Engineer: The target is a HEAT repeat-containing protein from Pseudomonadota, possibly just one domain of it, and the binder is an antibody Fv.

Target sequence: MSHYSKEELDRLLKSTDKNIVIDALMYLCFNIDDPEWIQDKCIEAIESGKDEDVRGLGITCIGHVARMYSQINRKKVMPVLEHQLSNESLSGRAQDALDDIESFVK

Starting heavy and light variable domains: VH: EVKLQESGGGLVQPGGSMKLSCVASGFTFSKSVMSWVRQSPEKGLEWVAEIDYKSKNYATHYAESVKGKFIISRDDSKSRLYLQMNSLRAEDTGIYYCVLRRGKDSVKFYWGQGTSVTVSS VL: DIQLTQSPAFMAASPGEKVTITCSVSSSILQLPLHWYQQKSETSPKPWIYGTSMLASGVPVRFSGSGSGTSYSLTISSMEAEDAATYYCQQSWSLPLTFGGGTKLEIK

Modelled complex:
């Protein structure tokens, strides 16, 4: 059974292989019980990612955090998601994440 | 609201050809991954093919069972997805669904209502 | 190819019973690309649970999903008559996308 620490995940997230980064994001989203840390990594992926699949996954994972924890850091998260509404390729995912926040976060 | 409507199904003899169509609205079709999924009593739900969007060079992928006889295509100007089915056999009988996701990392899949294909002599 | 095996293939439950349906995956996957659908007679499959545990819009909170690796489940905490349907799991980890064989759930 594979278990990655936050330190290992930080290294994997810096990989030049997008599949490694995607796998790391999928893992941390469900397997690290630290929603603030998860949100920070997702925001980094959205803002610093070069690949649309990586950036889209960052957005999707924020929606999952909202669903799982019923809490998000609105101050950090909302500007990032709202900015992506003007990005044609990511706007659908951004709207889906905003809908999750509206539905599940108090 | 995402809406997908399939058409073009019906009865066809073995060895025949048929072209399915799906018209789409309520999303940016040109930025969506489009797929066909079929359902039959014998095989259950079976992914058939998918086609990426323009910035992914319209890359296509097929299930092994249909490779070489089915051709997926799209017309972004009409928001339409197509499936050309050739050399049809009884095992291709089923309900064919148009399926959409916004990208390969997306978890939300949107389904049409399906069109029925029967391959029978 | 990744094979999904659902268990049981058929079950019936009385109103108020807890129901658990399992999806066994032939090789380990992550939770995000594992999904559940509900299908009733004469309709297309409806997205029900995304990414192992995210309920689709309009799905009652009595539904939940969980799992990791090779073992995933859908749970109904208290069965209601409207929950009678066939449930499918699906993976989007790799192509070909594959589906479980379904679990037909009936109300007693």
């Amino acid at each position: 059974m594979s278990h990655y620490s936050k330190e290992e995940l930080d290294r994997l997230l810096k990989s030049t292989d997008k599949n490694i980064v995607i796998d790391a994001l999928m893992y941390l989203c469900f397997n690290i019980d630290d929603p603030e840390w998860i949100q920070d990594k997702c925001i980094e992926a959205i803002e610093s990612g070069k690949d649309e699949d990586v950036r889209g996954l960052g957005i999707t994972c924020i929606g999952h955090v909202a669903r799982m924890y019923s809490q998000i850091n609105r101050k950090k998260v909302m500007p990032v998601l709202e900015h992506q509404l003007s990005n044609e390729s990511l706007s659908g995912r951004a709207q889906d994440a905003l809908d999750d926040i509206e539905s599940f976060v108090k | 609201e995402v809406k997908l409507q399939e058409s073009g199904g019906g009865l066809v003899q073995p060895g025949g050809s048929m072209k399915l169509s799906c018209v789409a609205s309520g999303f940016t079709f040109s930025k969506s991954v489009m797929s066909w999924v079929r359902q039959s009593p014998e095989k259950g739900l079976e992914w058939v093919a998918e086609i990426d969007y323009k910035s992914k060079n319209y890359a296509t992928h097929y299930a092994e069972s249909v490779k070489g006889k089915f051709i997926i295509s799209r017309d972004d100007s009409k928001s339409r997805l197509y499936l050309q089915m050739n050399s049809l056999r009884a095992e291709d009988t089923g309900i064919y669904y148009c399926v959409l996701r916004r990208g390969k990392d997306s978890v939300k899949f949107y389904w049409g209502q399906g069109t029925s294909v029967t391959v029978s002599s | 190819d990744i094979q999904l095996t659902q268990s049981p293939a058929f079950m019936a439950a009385s109103p108020g019973e807890k129901v658990t349906i399992t999806c066994s995956v032939s090789s380990s996957i992550l939770q995000l690309p594992l999904h559940w659908y509900q299908q009733k007679s004469e309709t297309s499959p409806k997205p029900w649970i995304y990414g192992t545990s995210m309920l689709a819009s309009g799905v009652p909170v009595r539904f939940s999903g969980s799992g990791s690796g090779t073992s995933y489940s859908l749970t109904i905490s208290s069965m209601e008559a409207e929950d009678a349907a066939t449930y499918y799991c699906q993976q989007s980890w790799s192509l070909p996308l594959t589906f479980g064989g379904g679990t037909k759930l009936e109300i007693k």

What does the site look like?

Analyst: It is mostly helical, with a hydrophobic patch around Met26 and Phe30 and many charged residues, including Asp53, Arg67, Glu88, Arg93, Asp96 and Asp100. H: and L: mark the binder's heavy and light chains, target residues have no prefix, and numbering runs sequentially along each chain. Every structure and effect on binding here comes from computation, not experiment.

Engineer: Each design is compared with the parent sequence, the best one so far. What does H:Lys31→Ser do in CDR-H1?

Analyst: Computed binding goes up, and this becomes the parent sequence. The lysine rests against Glu88, whereas serine hydrogen-bonds to that residue's backbone and packs against Ser89. New hydrogen bonds also link H:Ser30 to Glu88, H:Ser55 to Glu52 and H:Asp105 to Thr60. A small polar side chain probably lets the binder settle closer to this target loop.

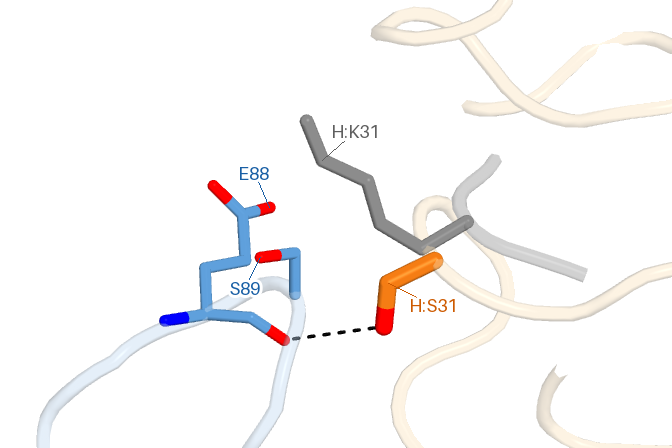
H:Lys31→Ser beside Glu88 and Ser89, with the old side chain gray, the new one orange and target residues blue. Dashes in these pictures mark polar contacts in a single prediction; the text counts only contacts that most of the models share.

Engineer: And H:Asp105→Asn + H:Lys108→Arg, both in CDR-H3?

Analyst: The pair is computed to be favorable and is carried forward. Asparagine gives up the aspartate's contacts, including a salt bridge to Arg93 and the hydrogen bond to Thr60, and lies against Met26 instead. Arginine bridges to both Asp96 and Asp100, where the parent's lysine bridges only to Asp100. Its broad guanidinium group may suit the two acids, but either edit could account for the gain.

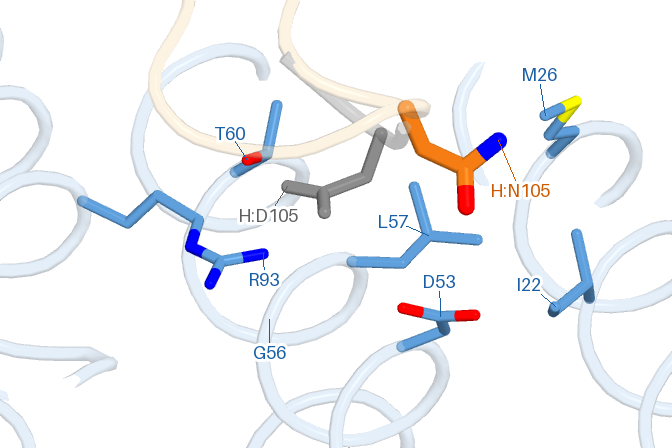
H:Asp105→Asn, with target residues including Met26, Asp53, Leu57, Thr60 and Arg93.

Engineer: What about H:Asn105→Ala?

Analyst: Computed binding goes down, so asparagine stays. Alanine touches Leu57 instead of Met26, while H:Arg102 regains a backbone hydrogen bond to Arg93. A methyl group may fill this space less well, though the contacts give no clear explanation.

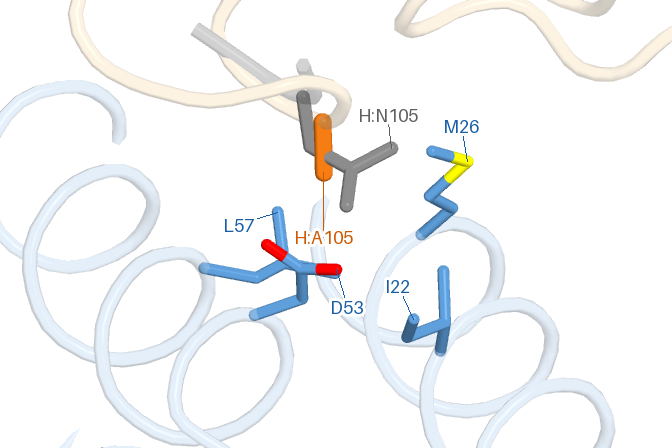
H:Asn105→Ala near Ile22, Met26, Asp53 and Leu57.

Engineer: How does H:Arg108→Lys + L:Tyr50→Phe + L:Met54→Phe fare?

Analyst: It is computed to be strongly unfavorable and is dropped. Lysine loses the Asp96 salt bridge. At framework position L:50, tyrosine leans on Arg67, but phenylalanine only grazes Thr60. In CDR-L2, L:Phe54 leaves Arg67 for a broad patch including Met26, Phe30 and Leu57, and L:Gln31 loses its hydrogen bond to Asn31. The added hydrophobic packing does not seem to repay these losses.

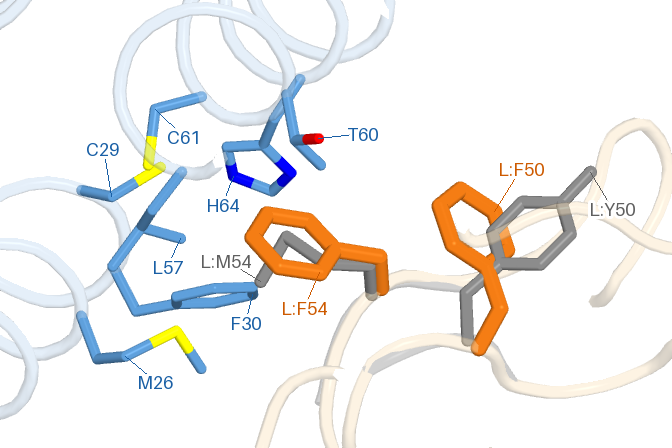
L:Met54→Phe and L:Tyr50→Phe near Met26, Phe30, Leu57, Thr60 and His64, with the old binder overlaid on the new pose.

Engineer: Suppose the edits are H:Asn105→Ala + L:Met54→Phe.

Analyst: Computed binding goes down sharply, and the parent sequence stands. Alanine touches Met26 and Leu57. Phenylalanine keeps methionine's contacts with His64 and Arg67 and adds Phe30 and Met68, while H:Ser31 loses its hydrogen bond to the Glu88 backbone. Alanine is already unfavorable alone, but the local contacts do not explain so large a fall.

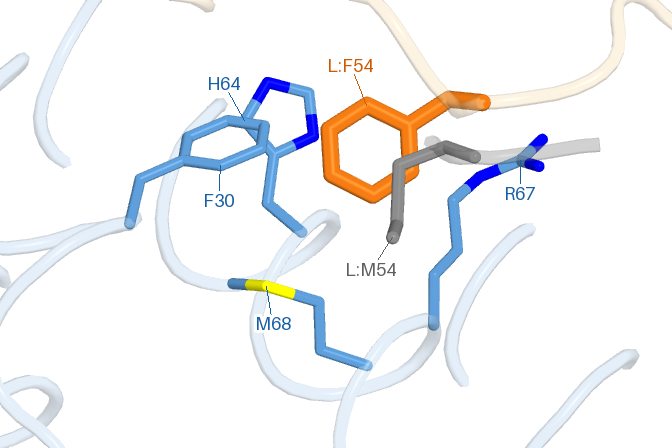
L:Met54→Phe among Phe30, His64, Arg67 and Met68.

Engineer: And L:Met54→Phe by itself?

Analyst: Computed binding is essentially unchanged, so methionine is retained. The ring adds Phe30 to the His64 and Arg67 contacts without apparent benefit. The two preceding losses therefore seem to need the accompanying edits, alone or in combination with this one.

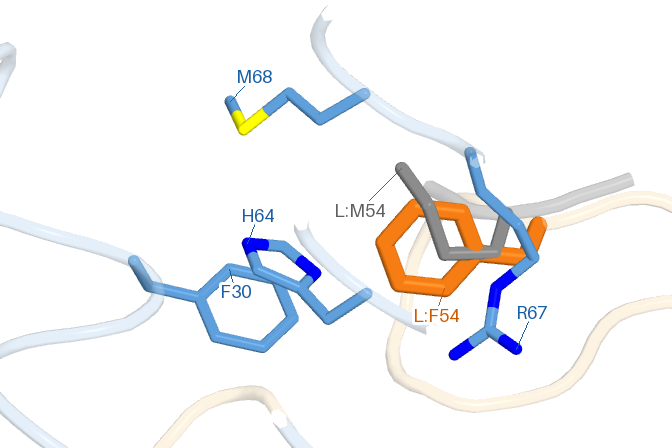
The single edit L:Met54→Phe, with Phe30, His64, Arg67 and Met68.

Engineer: What happens with H:Thr28→His + L:Leu32→Ile + L:Tyr50→Gln?

Analyst: Computed binding goes up, and all three enter the parent sequence. Threonine hardly reaches Ser91, whereas histidine hydrogen-bonds to it and also packs against Gly92 and Gln95. In CDR-L1, isoleucine keeps Met26 and Phe30 and adds His64. Glutamine, whose amide is a good acceptor, replaces packing on Arg67 with a hydrogen bond. Any of these could contribute, and the gain comes despite losses elsewhere, including the H:Arg108 bridge to Asp96.

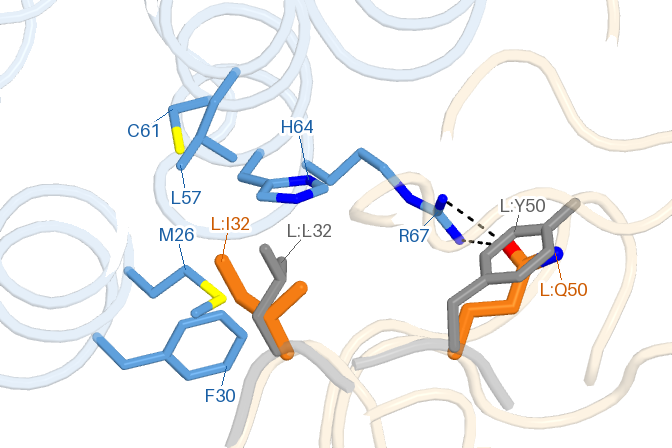
L:Leu32→Ile and L:Tyr50→Gln, with target residues including Met26, Phe30, His64 and Arg67.

Engineer: How about H:Tyr53→Arg + L:Gln31→Asp + L:Gln50→Tyr?

Analyst: This design is computed to be highly unfavorable, with no reliable placement on the target, and is discarded. In the parent sequence, H:Tyr53 of CDR-H2 hydrogen-bonds to Glu52 and Arg93, L:Gln31 to Asn31, and L:Gln50 to Arg67. All three partners change at once, and a positive charge beside Arg93 could be repelled, but the cause remains open.

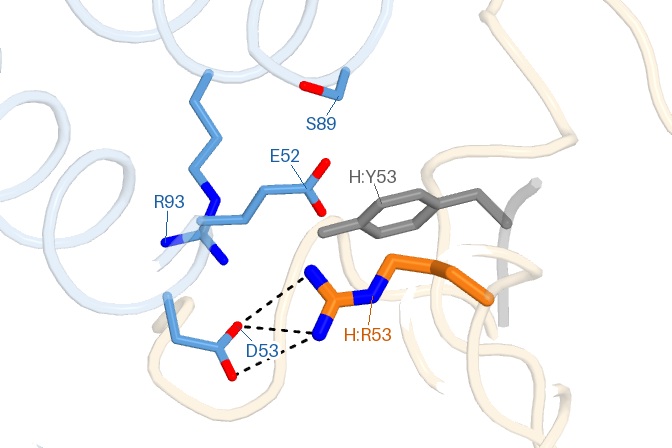
H:Tyr53→Arg, with Glu52, Asp53, Ser89 and Arg93.

Engineer: What do H:Ser30→Arg + H:Arg102→Met give?

Analyst: Computed binding goes down steeply, with no trustworthy pose, so neither is kept. H:Ser30 has no stable contact in the parent sequence, while H:Arg102 in CDR-H3 lies against Gly92 and Arg93 and bridges to Asp96. Methionine cannot supply that charge. This is a plausible cause, although the added bulk at H:30 may also interfere.

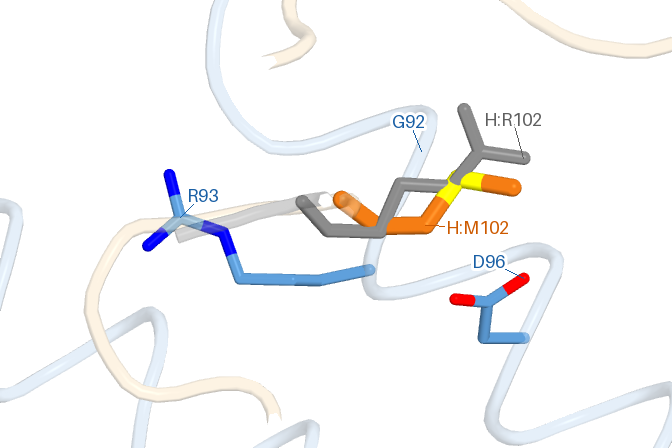
H:Arg102→Met near Gly92, Arg93 and Asp96, with the variant superimposed on the parent's pose.

Engineer: Consider H:Lys56→Arg + H:Gly103→Ala + L:Leu55→Ile.

Analyst: The combination is computed to be very unfavorable and is set aside. Arginine keeps lysine's salt bridge to Asp53 and its proximity to the like-charged Lys18. Alanine presses against Arg93, which glycine only brushes, and L:55 loses its backbone hydrogen bond to Arg67. The binder shifts, and H:Tyr53 loses its hold on Ser89 and Arg93. Crowding or stiffening at H:103 could be responsible, but that edit is not isolated.

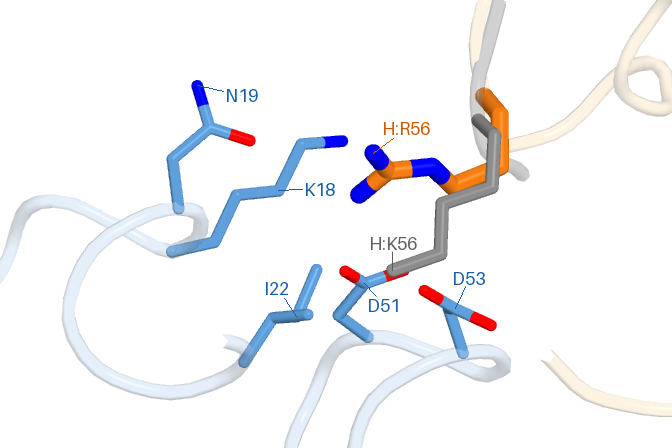
H:Lys56→Arg near Lys18, Asp51 and Asp53, with the old binder overlaid on the new pose.

Engineer: What is the effect of H:Tyr110→Ser, in CDR-H3?

Analyst: Computed binding goes down by a large margin, so tyrosine remains. Its hydroxyl hydrogen-bonds to Asp96, while serine makes no lasting contact with the target. H:His28 also loses its bond to Ser91, and H:Val107 leaves His64. H:Arg108 regains its Asp96 bridge, but that does not compensate. The ring probably provides reach and may also support the loop.

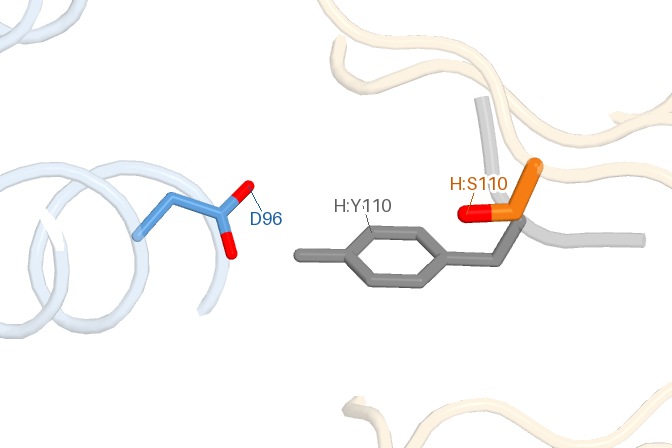
H:Tyr110→Ser and the target's Asp96.

Engineer: What does L:Leu55→Ile do alone?

Analyst: It leaves computed binding about level and is not adopted. The hydrogen bond to Arg67 persists, as makes sense for one formed by the binder's backbone. That suggests the earlier three-edit loss involves H:Lys56→Arg, H:Gly103→Ala or both.

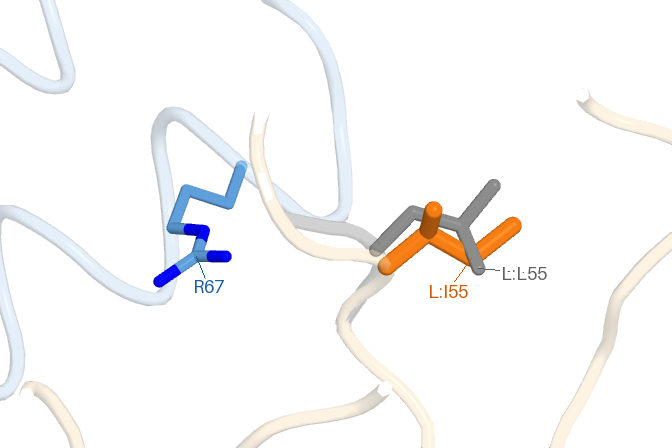
L:Leu55→Ile beside Arg67.

Engineer: And H:Arg102→Leu + L:Gln50→Tyr?

Analyst: Together they are computed to be strongly unfavorable, and the parent sequence stays. Leucine cannot form the Asp96 salt bridge and only skims Gly92 and Arg93. Tyrosine loses glutamine's bond to Arg67. The pose moves, and H:His28 lets go of Ser91 and Gln95. Both hydrophobic replacements of H:Arg102 accompany large losses, which suggests its charge matters, though each comes with a second edit.

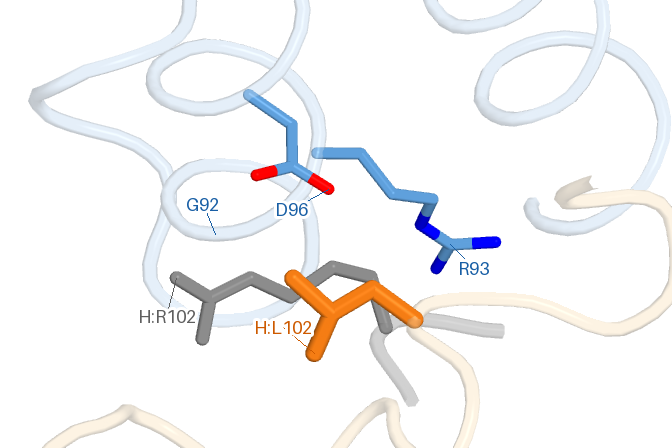
H:Arg102→Leu beside Gly92, Arg93 and Asp96.

Engineer: Where does H:Ser106→Val + H:Arg108→Lys lead?

Analyst: Computed binding goes down heavily, and the design is dropped. No dependable pose emerges. In the parent sequence, serine sits lightly against Thr60 and Arg93, and arginine packs on Asp96 and bridges to Asp100. Lysine at H:108 is compatible with a pose in earlier designs, so the branched valine may be disturbing CDR-H3, alone or together with it.

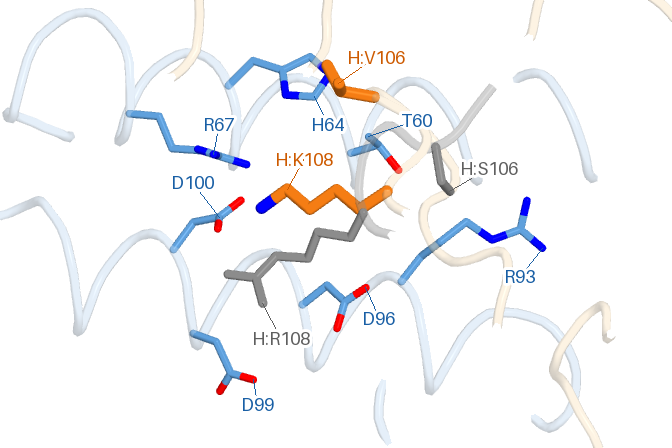
H:Ser106→Val and H:Arg108→Lys near Thr60, Arg93, Asp96 and Asp100, with the variant superimposed on the parent's pose.

Engineer: What about L:Leu55→Phe?

Analyst: It is computed to be roughly neutral, so leucine stays. The backbone bond to Arg67 survives, L:Thr52 gains contact with Phe30, and H:Tyr53 loses contact with Ser89. As with isoleucine, the identity of this hydrophobic side chain seems to matter little.

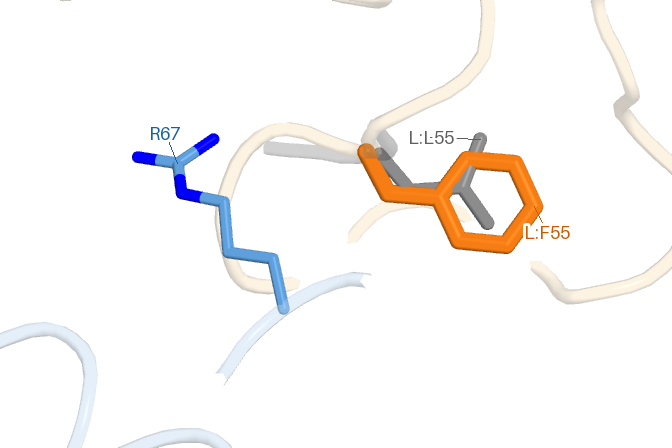
L:Leu55→Phe beside Arg67.

Engineer: How does L:Leu30→Phe + L:Ile32→Leu + L:Ser57→Arg compare?

Analyst: Computed binding hardly moves, and the edits are not taken up. Phenylalanine adds Tyr27 to the Asp23 and Met26 contacts, while leucine keeps Met26 and Phe30 but loses His64. Arginine just reaches Ser103 and Phe104, where serine has no regular partner. Small gains and losses may cancel.

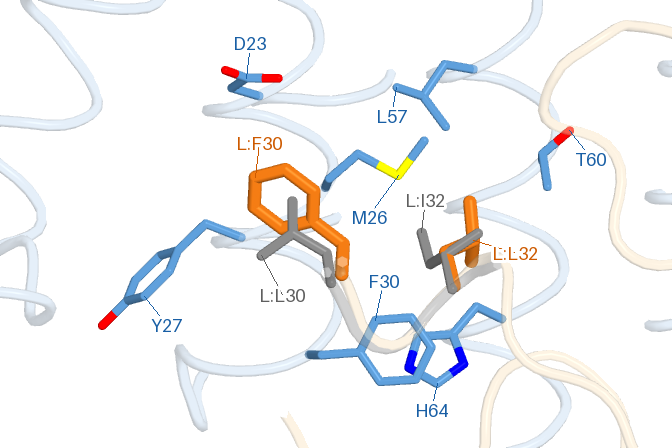
L:Leu30→Phe and L:Ile32→Leu, with target residues including Asp23, Met26, Tyr27, Phe30 and His64.

Engineer: Which design is best overall?

Analyst: It carries H:Thr28→His + H:Lys31→Ser + H:Asp105→Asn + H:Lys108→Arg + L:Leu32→Ile + L:Tyr50→Gln. Computed binding goes up greatly from the start, and the modelled interface is confident.

Its sequence is: VH: EVKLQESGGGLVQPGGSMKLSCVASGFHFSSSVMSWVRQSPEKGLEWVAEIDYKSKNYATHYAESVKGKFIISRDDSKSRLYLQMNSLRAEDTGIYYCVLRRGKNSVRFYWGQGTSVTVSS VL: DIQLTQSPAFMAASPGEKVTITCSVSSSILQIPLHWYQQKSETSPKPWIQGTSMLASGVPVRFSGSGSGTSYSLTISSMEAEDAATYYCQQSWSLPLTFGGGTKLEIK

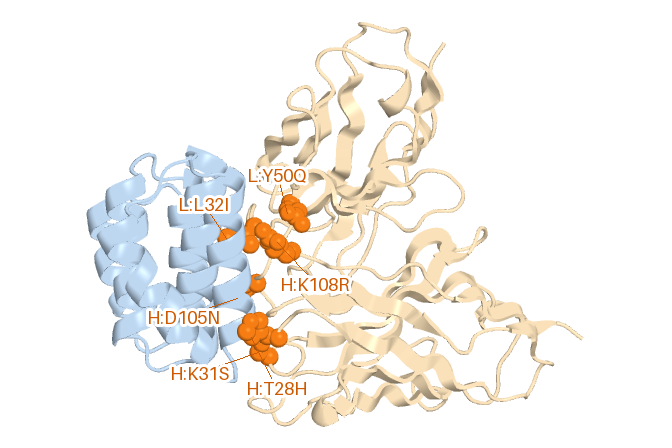
The whole final complex, with the target pale blue, the binder pale orange and side chains that differ from the start as orange spheres.

Engineer: So what does this target want from a binder?

Analyst: The predictions favor positive and hydrogen-bonding side chains at Asp96 and Asp100: H:Arg102, H:Arg108 and H:Tyr110, with the tyrosine most directly supported. Along Glu88 to Gly92 they favor a small polar H:Ser31, alongside H:His28. H:Tyr53 bonds to Glu52 and Arg93, while H:Lys56 and H:Lys104 pair with Asp53. At H:105, asparagine is preferred to alanine.

On the light chain, the favored design covers Met26 and Phe30 with hydrophobic residues at L:30, L:32, L:54 and L:93, and uses glutamines at L:31 and L:50 to bond to Asn31 and Arg67. Phenylalanine at L:54 or L:55 brings no predicted gain. The predictions argue against serine at H:110 and, less certainly because those edits come in groups, against removing the charge at H:102 or enlarging H:Gly103 and H:Ser106.